# Fitting a nanobody to a bacterial VOC domain

How do you grip a surface that is greasy and acidic at once? Our target, a bacterial VOC domain-containing protein, offers strands bearing aromatic and aliphatic side chains, bordered by loops dotted with aspartates. A binder has to cover the first without burying the second unpaired.

The target sequence: MSLKFSPGKNIAIKVPNHEFEQTVAFYADILGLTRLSLQDVDAVDSVAFEFGDKNLWIDAVDNLSQAEVWLEIATNSIEEAANYLEQKGVSRRDKIEPLPSGLKGFWISSPTNIIHLIHEEPVSR

The starting nanobody: QVQLQESGGGLVQAGGSLRLSCAASGTISSSDSMGWYRQAPGKEREFVAAIRSETFIKYADSVKGRFTISRDNAKNTVYLQMNSLKPEDTAVYYCAVIRSGYMGRSPKDYWGQGTQVTVSS

In silico complex, binder last:
Amino acid sequence: MSLKFSPGKNIAIKVPNHEFEQTVAFYADILGLTRLSLQDVDAVDSVAFEFGDKNLWIDAVDNLSQAEVWLEIATNSIEEAANYLEQKGVSRRDKIEPLPSGLKGFWISSPTNIIHLIHEEPVSR
Amino acid sequence: QVQLQESGGGLVQAGGSLRLSCAASGTISSSDSMGWYRQAPGKEREFVAAIRSETFIKYADSVKGRFTISRDNAKNTVYLQMNSLKPEDTAVYYCAVIRSGYMGRSPKDYWGQGTQVTVSS
């Protein structure tokens, strides 16, 4: 199986803590986007919205002076993706944010320092 | 891998005060929030208060001005000071560690067993 990259489902806007509630209100109340419910109890520092075929996340983070957009790229093989991107000189950002246990992925910086998650999707057609 | 133990619940008259404590065992990331939820009989569990840092503290509207959440990182403990208690505050109070969501992944939350708070008129 040849290595493949495709757009992931998620887009995150990381915001400074003090901008979080007004940003959520902008998308929810002013723009009227549909808020997604993740479980019985929502996270206190993150909200997701429907955004076409994507999920748009608003995440509050502590050490951020200005909002950033983070993107997701899916791959069919995380090990081959890691080797390929290393050979191409792509910068890893392994410590920028913890990943959930069991998720096969790693963070990179694009040449303009936009953070991307490289994430192995479950096998599909 | 994180265990939470609440304490400080009890019976109190309306207008009184209680201080809840929740001690966590195990490692809690600085990016995770700790907080309190409550559930009254026959009702759904509802958010009360959460703290991640001095710059990220949230309260439910029903408790603003009466409850104060704080965190002692050295003791790995979160506190909820509850003043001006009302009968409507009667519930089981649960401590939680709420991990930050990662883009489309549900965080794994850790919950305590709960402590009863009963406010009599």

Everything we conclude about binding comes from computed structures and outcomes, with nothing measured. Numbering runs sequentially along each chain, without an antibody scheme. Changes are always in the binder, and the residues they touch are the target's.

At the outset, binder CDR2 lies against target N17, V44, D45 and D62, while CDR3 reaches the strands around W57 and W107. Each round is compared with the reference, our best design so far.

## Round 1: S30Y and Y102M

S30, in CDR1, has no steady partner, while Y102, in CDR3, rests on L99, P100, L103, W107 and L117. The pair is predicted to be neutral, and the reference stays. Y30 finds nothing, and M102 settles against N10, W57 and E72, perhaps trading one patch for a comparable one.

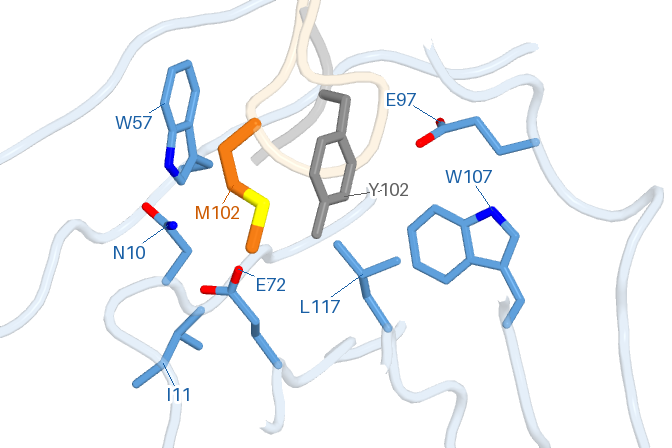
Y102M near target N10, W57, E72 and W107, with the old side chain gray, the new one orange and target residues blue. Each close-up shows one of several predicted models, with close polar atoms joined by dashes; only those that persist from model to model count as bonds in the text.

## Round 2: G101Y, R105Y, S106F and P107V

Within CDR3, G101 and P107 lack steady contacts, R105 lies on P100 and L103, and S106 grazes Q39. This design is predicted to bind better and becomes the reference.

In a shifted pose, Y101 covers L99 and P100, Y105 meets P100, and F106 reaches V41 and A43; V107 stays free. Rings on nonpolar loop residues plausibly outweigh some lost contacts with V44 and D62, though we cannot credit any one change.

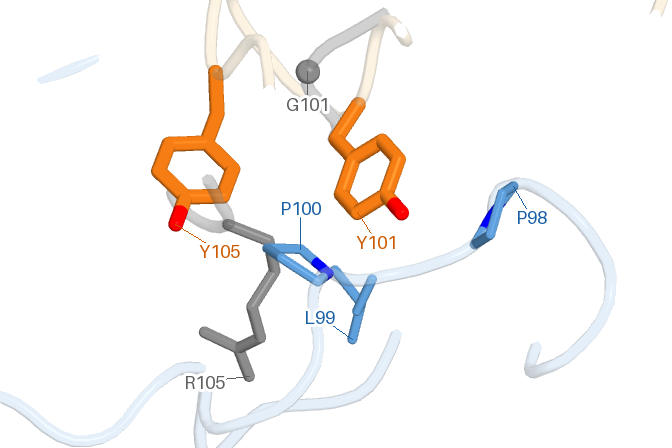
G101Y and R105Y beside target P98, L99 and P100, with the old binder laid onto the new pose.

## Round 3: F56Q and M103S

F56, in CDR2, nestles among N17, F20, V44, D45 and A60. M103, in CDR3, touches N10, A12, W57, W70 and E72. The changes are predicted to be severely damaging, and we keep the reference. No reliable pose emerges, possibly because two hydrophobic anchors turn polar together.

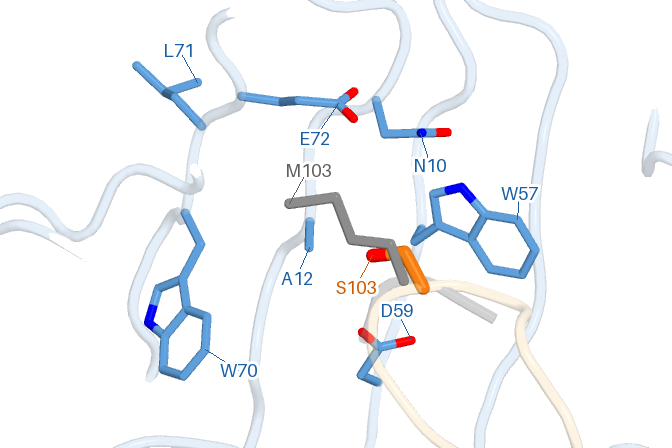
M103S with target N10, A12, W57, W70 and E72.

## Round 4: S100K and Y102W

Binder S100, in CDR3, only brushes D45. Y102 covers its original patch and makes a backbone hydrogen bond to E97. Tighter binding is predicted, so both changes go forward.

K100 forms a salt bridge with D45 and a hydrogen bond to the backbone of A60. W102 spreads across N10, A12, W70, W107 and L117. A cation at the acidic loop and a broader ring on the strands could each contribute.

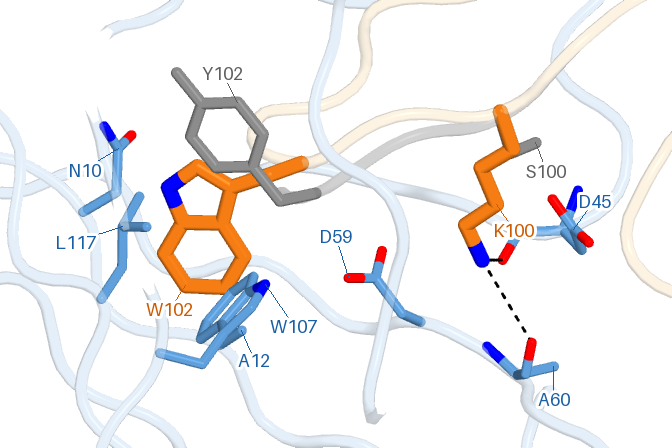
Y102W and S100K with target A12, D45, A60, W107 and L117.

## Round 5: F56V and K108R

F56 occupies its niche beside F20, and K108, in CDR3, forms salt bridges with D40 and D42. The pair is expected to hurt badly and is dropped. The model cannot place the binder confidently. Since arginine preserves the charge, suspicion falls on valine, which may be too short for the niche.

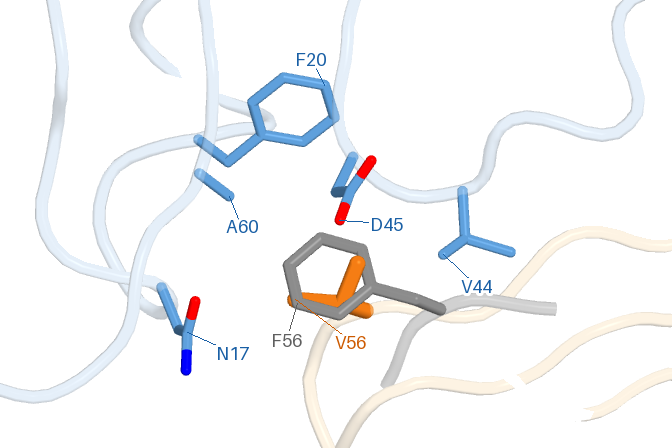
F56V among target N17, F20, V44, D45 and A60.

## Round 6: R52N and I98R

R52, in CDR2, pairs with D45 and D62 and hydrogen-bonds to N17 and the backbone of A60. I98, in CDR3, leans on D42. Much weaker binding is predicted, so the reference stands. We have no trustworthy pose, but asparagine lacks arginine's charge and reach, and R98 may add trouble of its own.

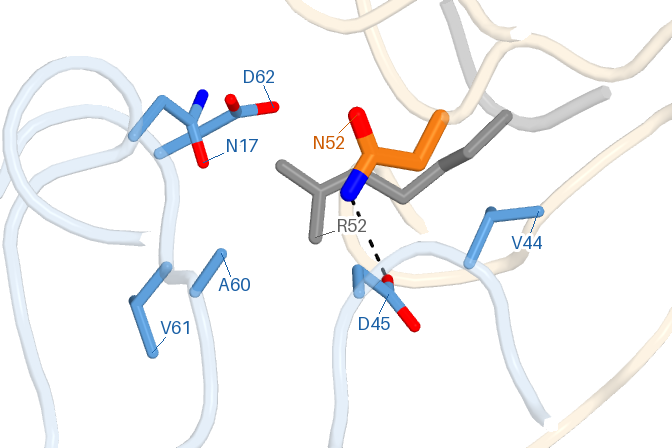
R52N facing target N17, D45, A60 and D62.

## Round 7: R52N, F56M and I57V

R52 holds its polar network, F56 fills its niche, and their CDR2 neighbor I57 skims V44. The trio is predicted to bind worse and is set aside.

Here a pose survives. N52 touches V44 and hydrogen-bonds to D45, while M56 retains most of the ring's partners. The salt bridges from position 52 are gone, and binder E54 sits close to target D62, like charge against like. That electrostatic cost may explain the decline.

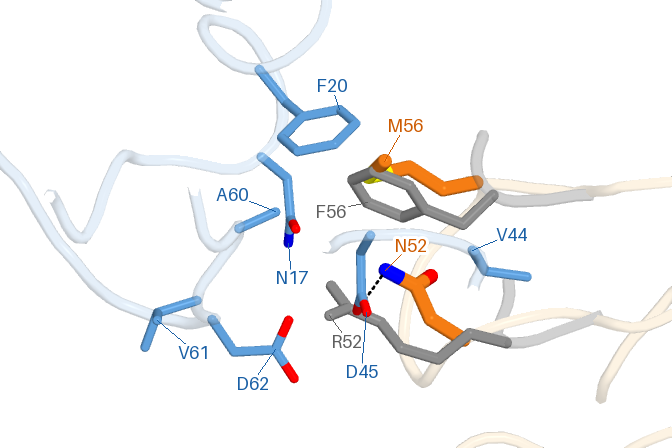
F56M and R52N with target N17, F20, D45 and D62.

## Round 8: W102F, M103K and F106A

W102 spans the strands from N10 to L117, M103 contacts N10 and W57, and F106 rests on A43 and S46. These changes are predicted to be deleterious, and none is kept. The pose moves: F102 retains only W107 and L117, K103 makes glancing contacts, and A106 has no steady partner. Reduced hydrophobic coverage is the likely cost.

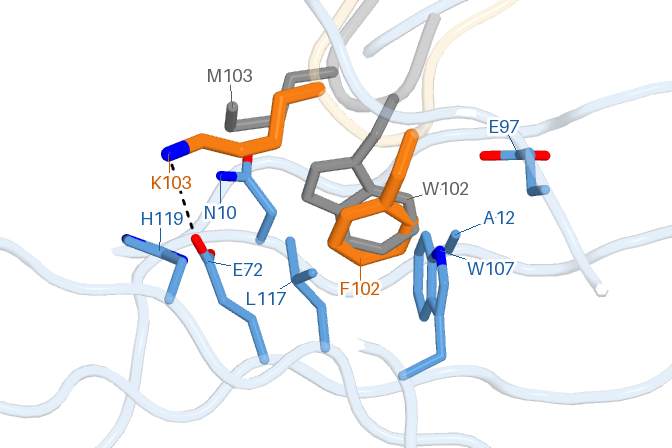
W102F and M103K near target N10, A12, W107 and L117.

## Round 9: I57M and F106H

I57 lies at the fringe of V44, and F106 against A43 and S46. Binding is predicted to weaken, leaving the reference in place. M57 loses touch, H106 merely grazes Q39, and binder framework residue F47 leaves V41. A smaller, more polar ring may hold this loop less well.

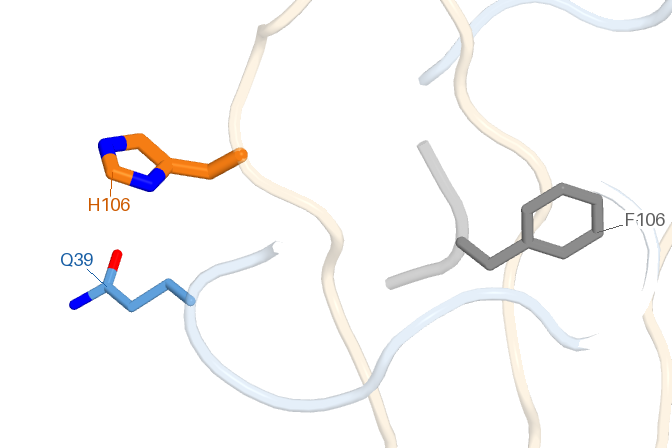
F106H near target Q39, with the old binder laid onto the new pose.

## Round 10: F56T and I57V

Again we change F56, beside F20, and I57, at the edge of V44. The prediction is far worse binding, and we discard both. No dependable pose appears. V57 was compatible with a pose in round 7, which points to threonine: like valine, it probably underfills the niche.

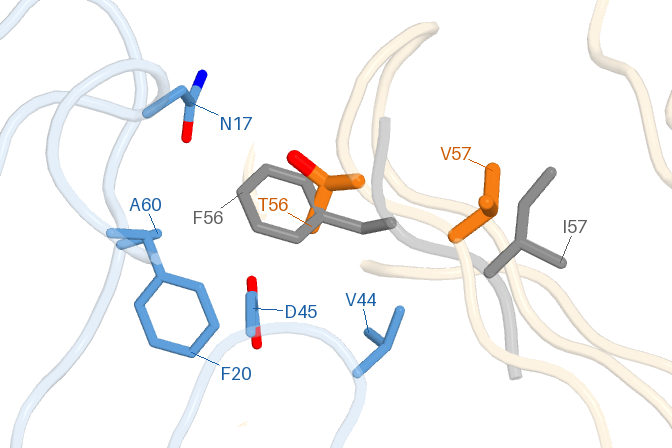
F56T and I57V with target N17, F20, V44, D45 and A60.

## Round 11: I51Y, R52D and K58P

In CDR2, I51 brushes V44, R52 bridges D45 and D62, and K58 lies on V41. The set is predicted to be highly damaging, so the reference holds. With no credible pose, we can only infer that D52 repels the aspartates, while proline and a bulky tyrosine may distort the binder.

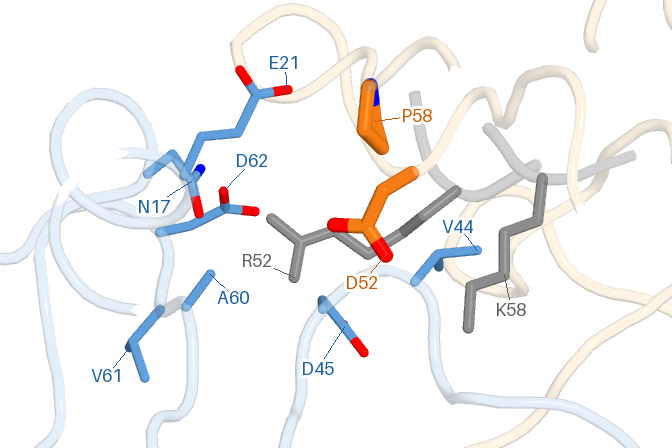
R52D and K58P near target E21, V44, D45 and D62.

## Round 12: S30N, G104Y and F106V

S30 now hydrogen-bonds to D62. G104, in CDR3, passes lightly by Q39, D40, S46 and W57, and F106 sits on A43 and S46. The changes are expected to hurt and are left behind.

Y104 reaches P100, L103 and L117, but N30 loses D62 and V106 only skims Q39. As the pose shifts, framework residues Y37 and F47 release target D42. The new packing apparently fails to repay those losses.

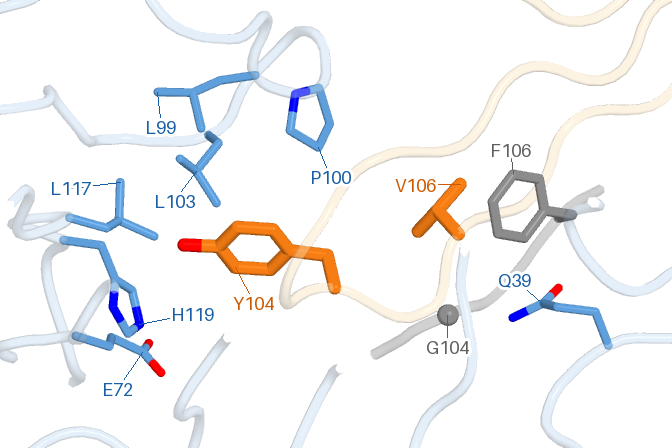
G104Y and F106V with target Q39, P100, L103 and L117, the old binder laid onto the new pose.

## Round 13: S30D and G104L

We start from the same S30 bond to D62 and the same light contacts of G104. This pair is predicted to bind more weakly, and the reference is unchanged. D30 has no steady partner, L104 hardly reaches W57, and the same framework contacts go. Both glycine replacements accompany a shifted pose, hinting that bulk fits poorly here, though both also come with the loss of S30.

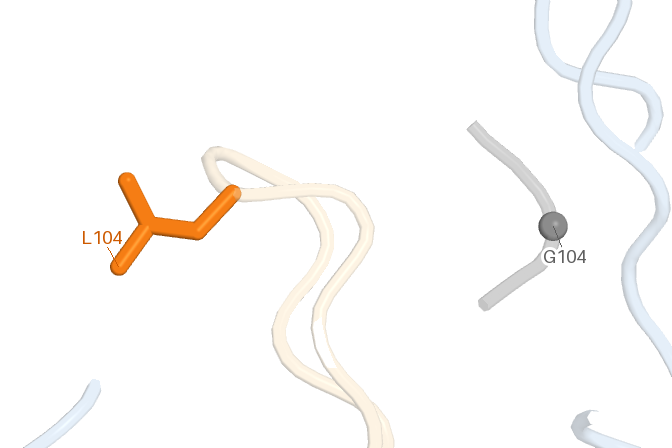
G104L, with the old binder laid onto the new pose and no target residue close enough to draw.

## Round 14: M103F, V107L and D109Y

M103 touches N10 and W57, while V107 and D109, further along CDR3, have no steady partners. The combination is predicted to be strongly advantageous and becomes the reference.

The pose adjusts. F103 lies against N10, A12, W57, W70 and W107, and its backbone hydrogen-bonds to S46. L107 meets Q39 and A43, Y109 grazes V41, and binder K100 gains a salt bridge to D59. A ring among tryptophans is an appealing explanation, but shedding a negative charge near an acidic target may also matter.

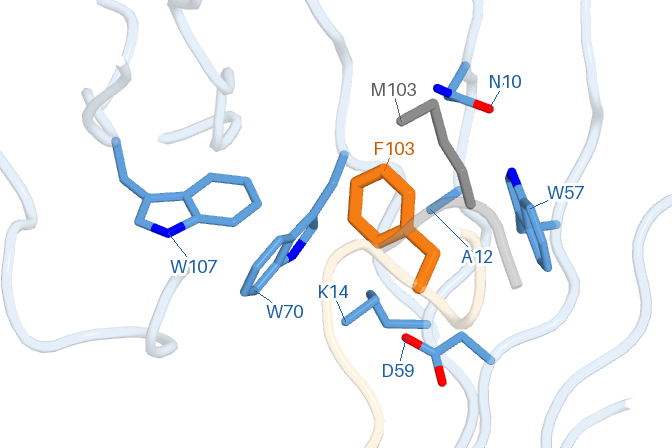
M103F among target N10, A12, W57, W70 and W107, with the old binder laid onto the new pose.

## Round 15: K100S, W102Y and Y105R

These changes restore three starting residues. In the reference, K100 pairs with D45 and D59, W102 covers E72, L103, L117 and H119, and Y105 touches L38 and W57. The reversal is predicted to be strongly deleterious and is not adopted.

Y102 keeps much of its patch and hydrogen-bonds to E72, and R105 touches W57 and bonds to Q39 through its backbone. S100, however, scarcely reaches D45, making the lost salt bridges a plausible main cost.

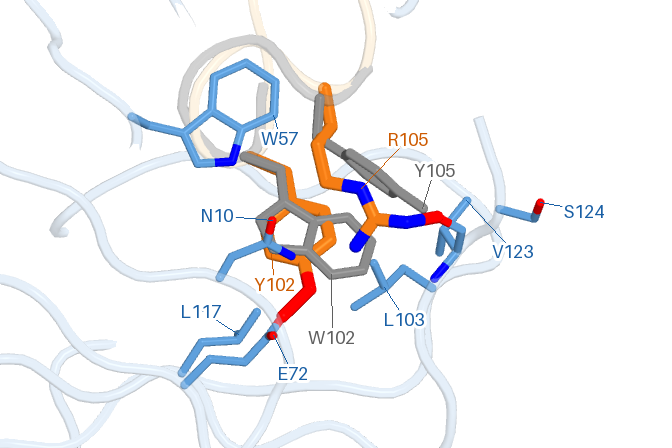
W102Y and Y105R near target W57, E72, L103 and L117.

## Round 16: R52A, W102N and F103R

R52 ties together D45 and D62, W102 lies by L117, and F103 sits among the tryptophans. We get a prediction of far weaker binding, and the reference remains. No convincing pose forms, probably because charge pairing and aromatic packing are removed together.

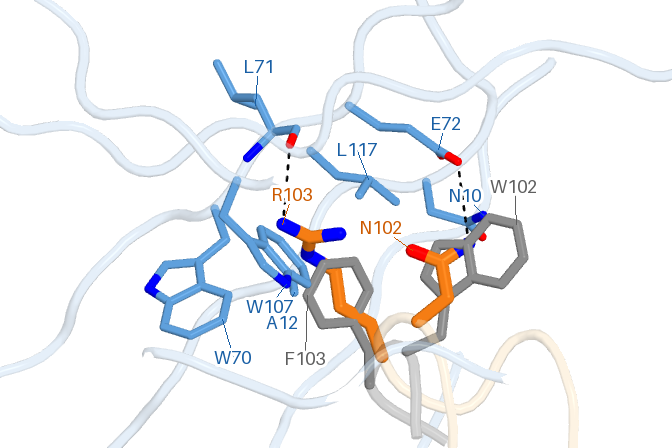
F103R and W102N with target A12, W70, W107 and L117.

## What this target asks for

The best design comes from round 14. It carries S100K, G101Y, Y102W, M103F, R105Y, S106F, P107L and D109Y, all in CDR3, and is predicted to bind far better than the start, with a confidently modelled interface.

Its sequence: QVQLQESGGGLVQAGGSLRLSCAASGTISSSDSMGWYRQAPGKEREFVAAIRSETFIKYADSVKGRFTISRDNAKNTVYLQMNSLKPEDTAVYYCAVIRKYWFGYFLKYYWGQGTQVTVSS

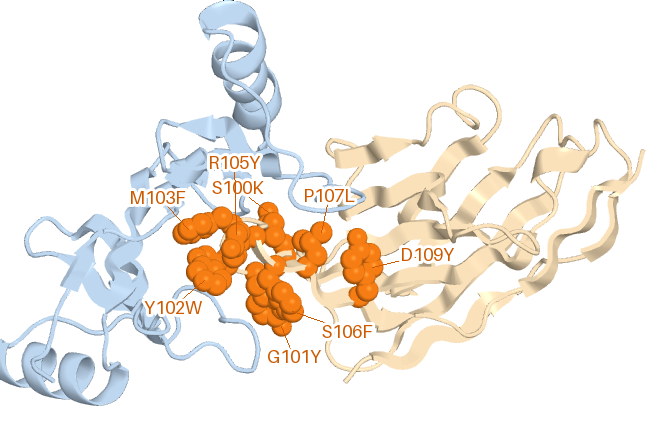
The final complex, with the target pale blue, the binder pale orange and side chains that differ from the start as orange spheres.

The predictions favor long cations at binder positions 52 and 100, facing target D45, D59 and D62. They favor phenylalanine at 56, beside target F20, and large aromatics at 102 and 103, over target L117 and the tryptophans. Around this core, binder Y101 and F106 cover target P100, Y105 meets L38 and W57, and L107 meets Q39 and A43.

They argue against short or polar side chains at binder 56, lost or reversed charge at 52, polar replacements at 103, smaller residues at 106 and bulk at 104. Because changes came in groups, each preference is an inference. Overall, the models favor positive charge at the target's acidic loops and broad rings on its strands.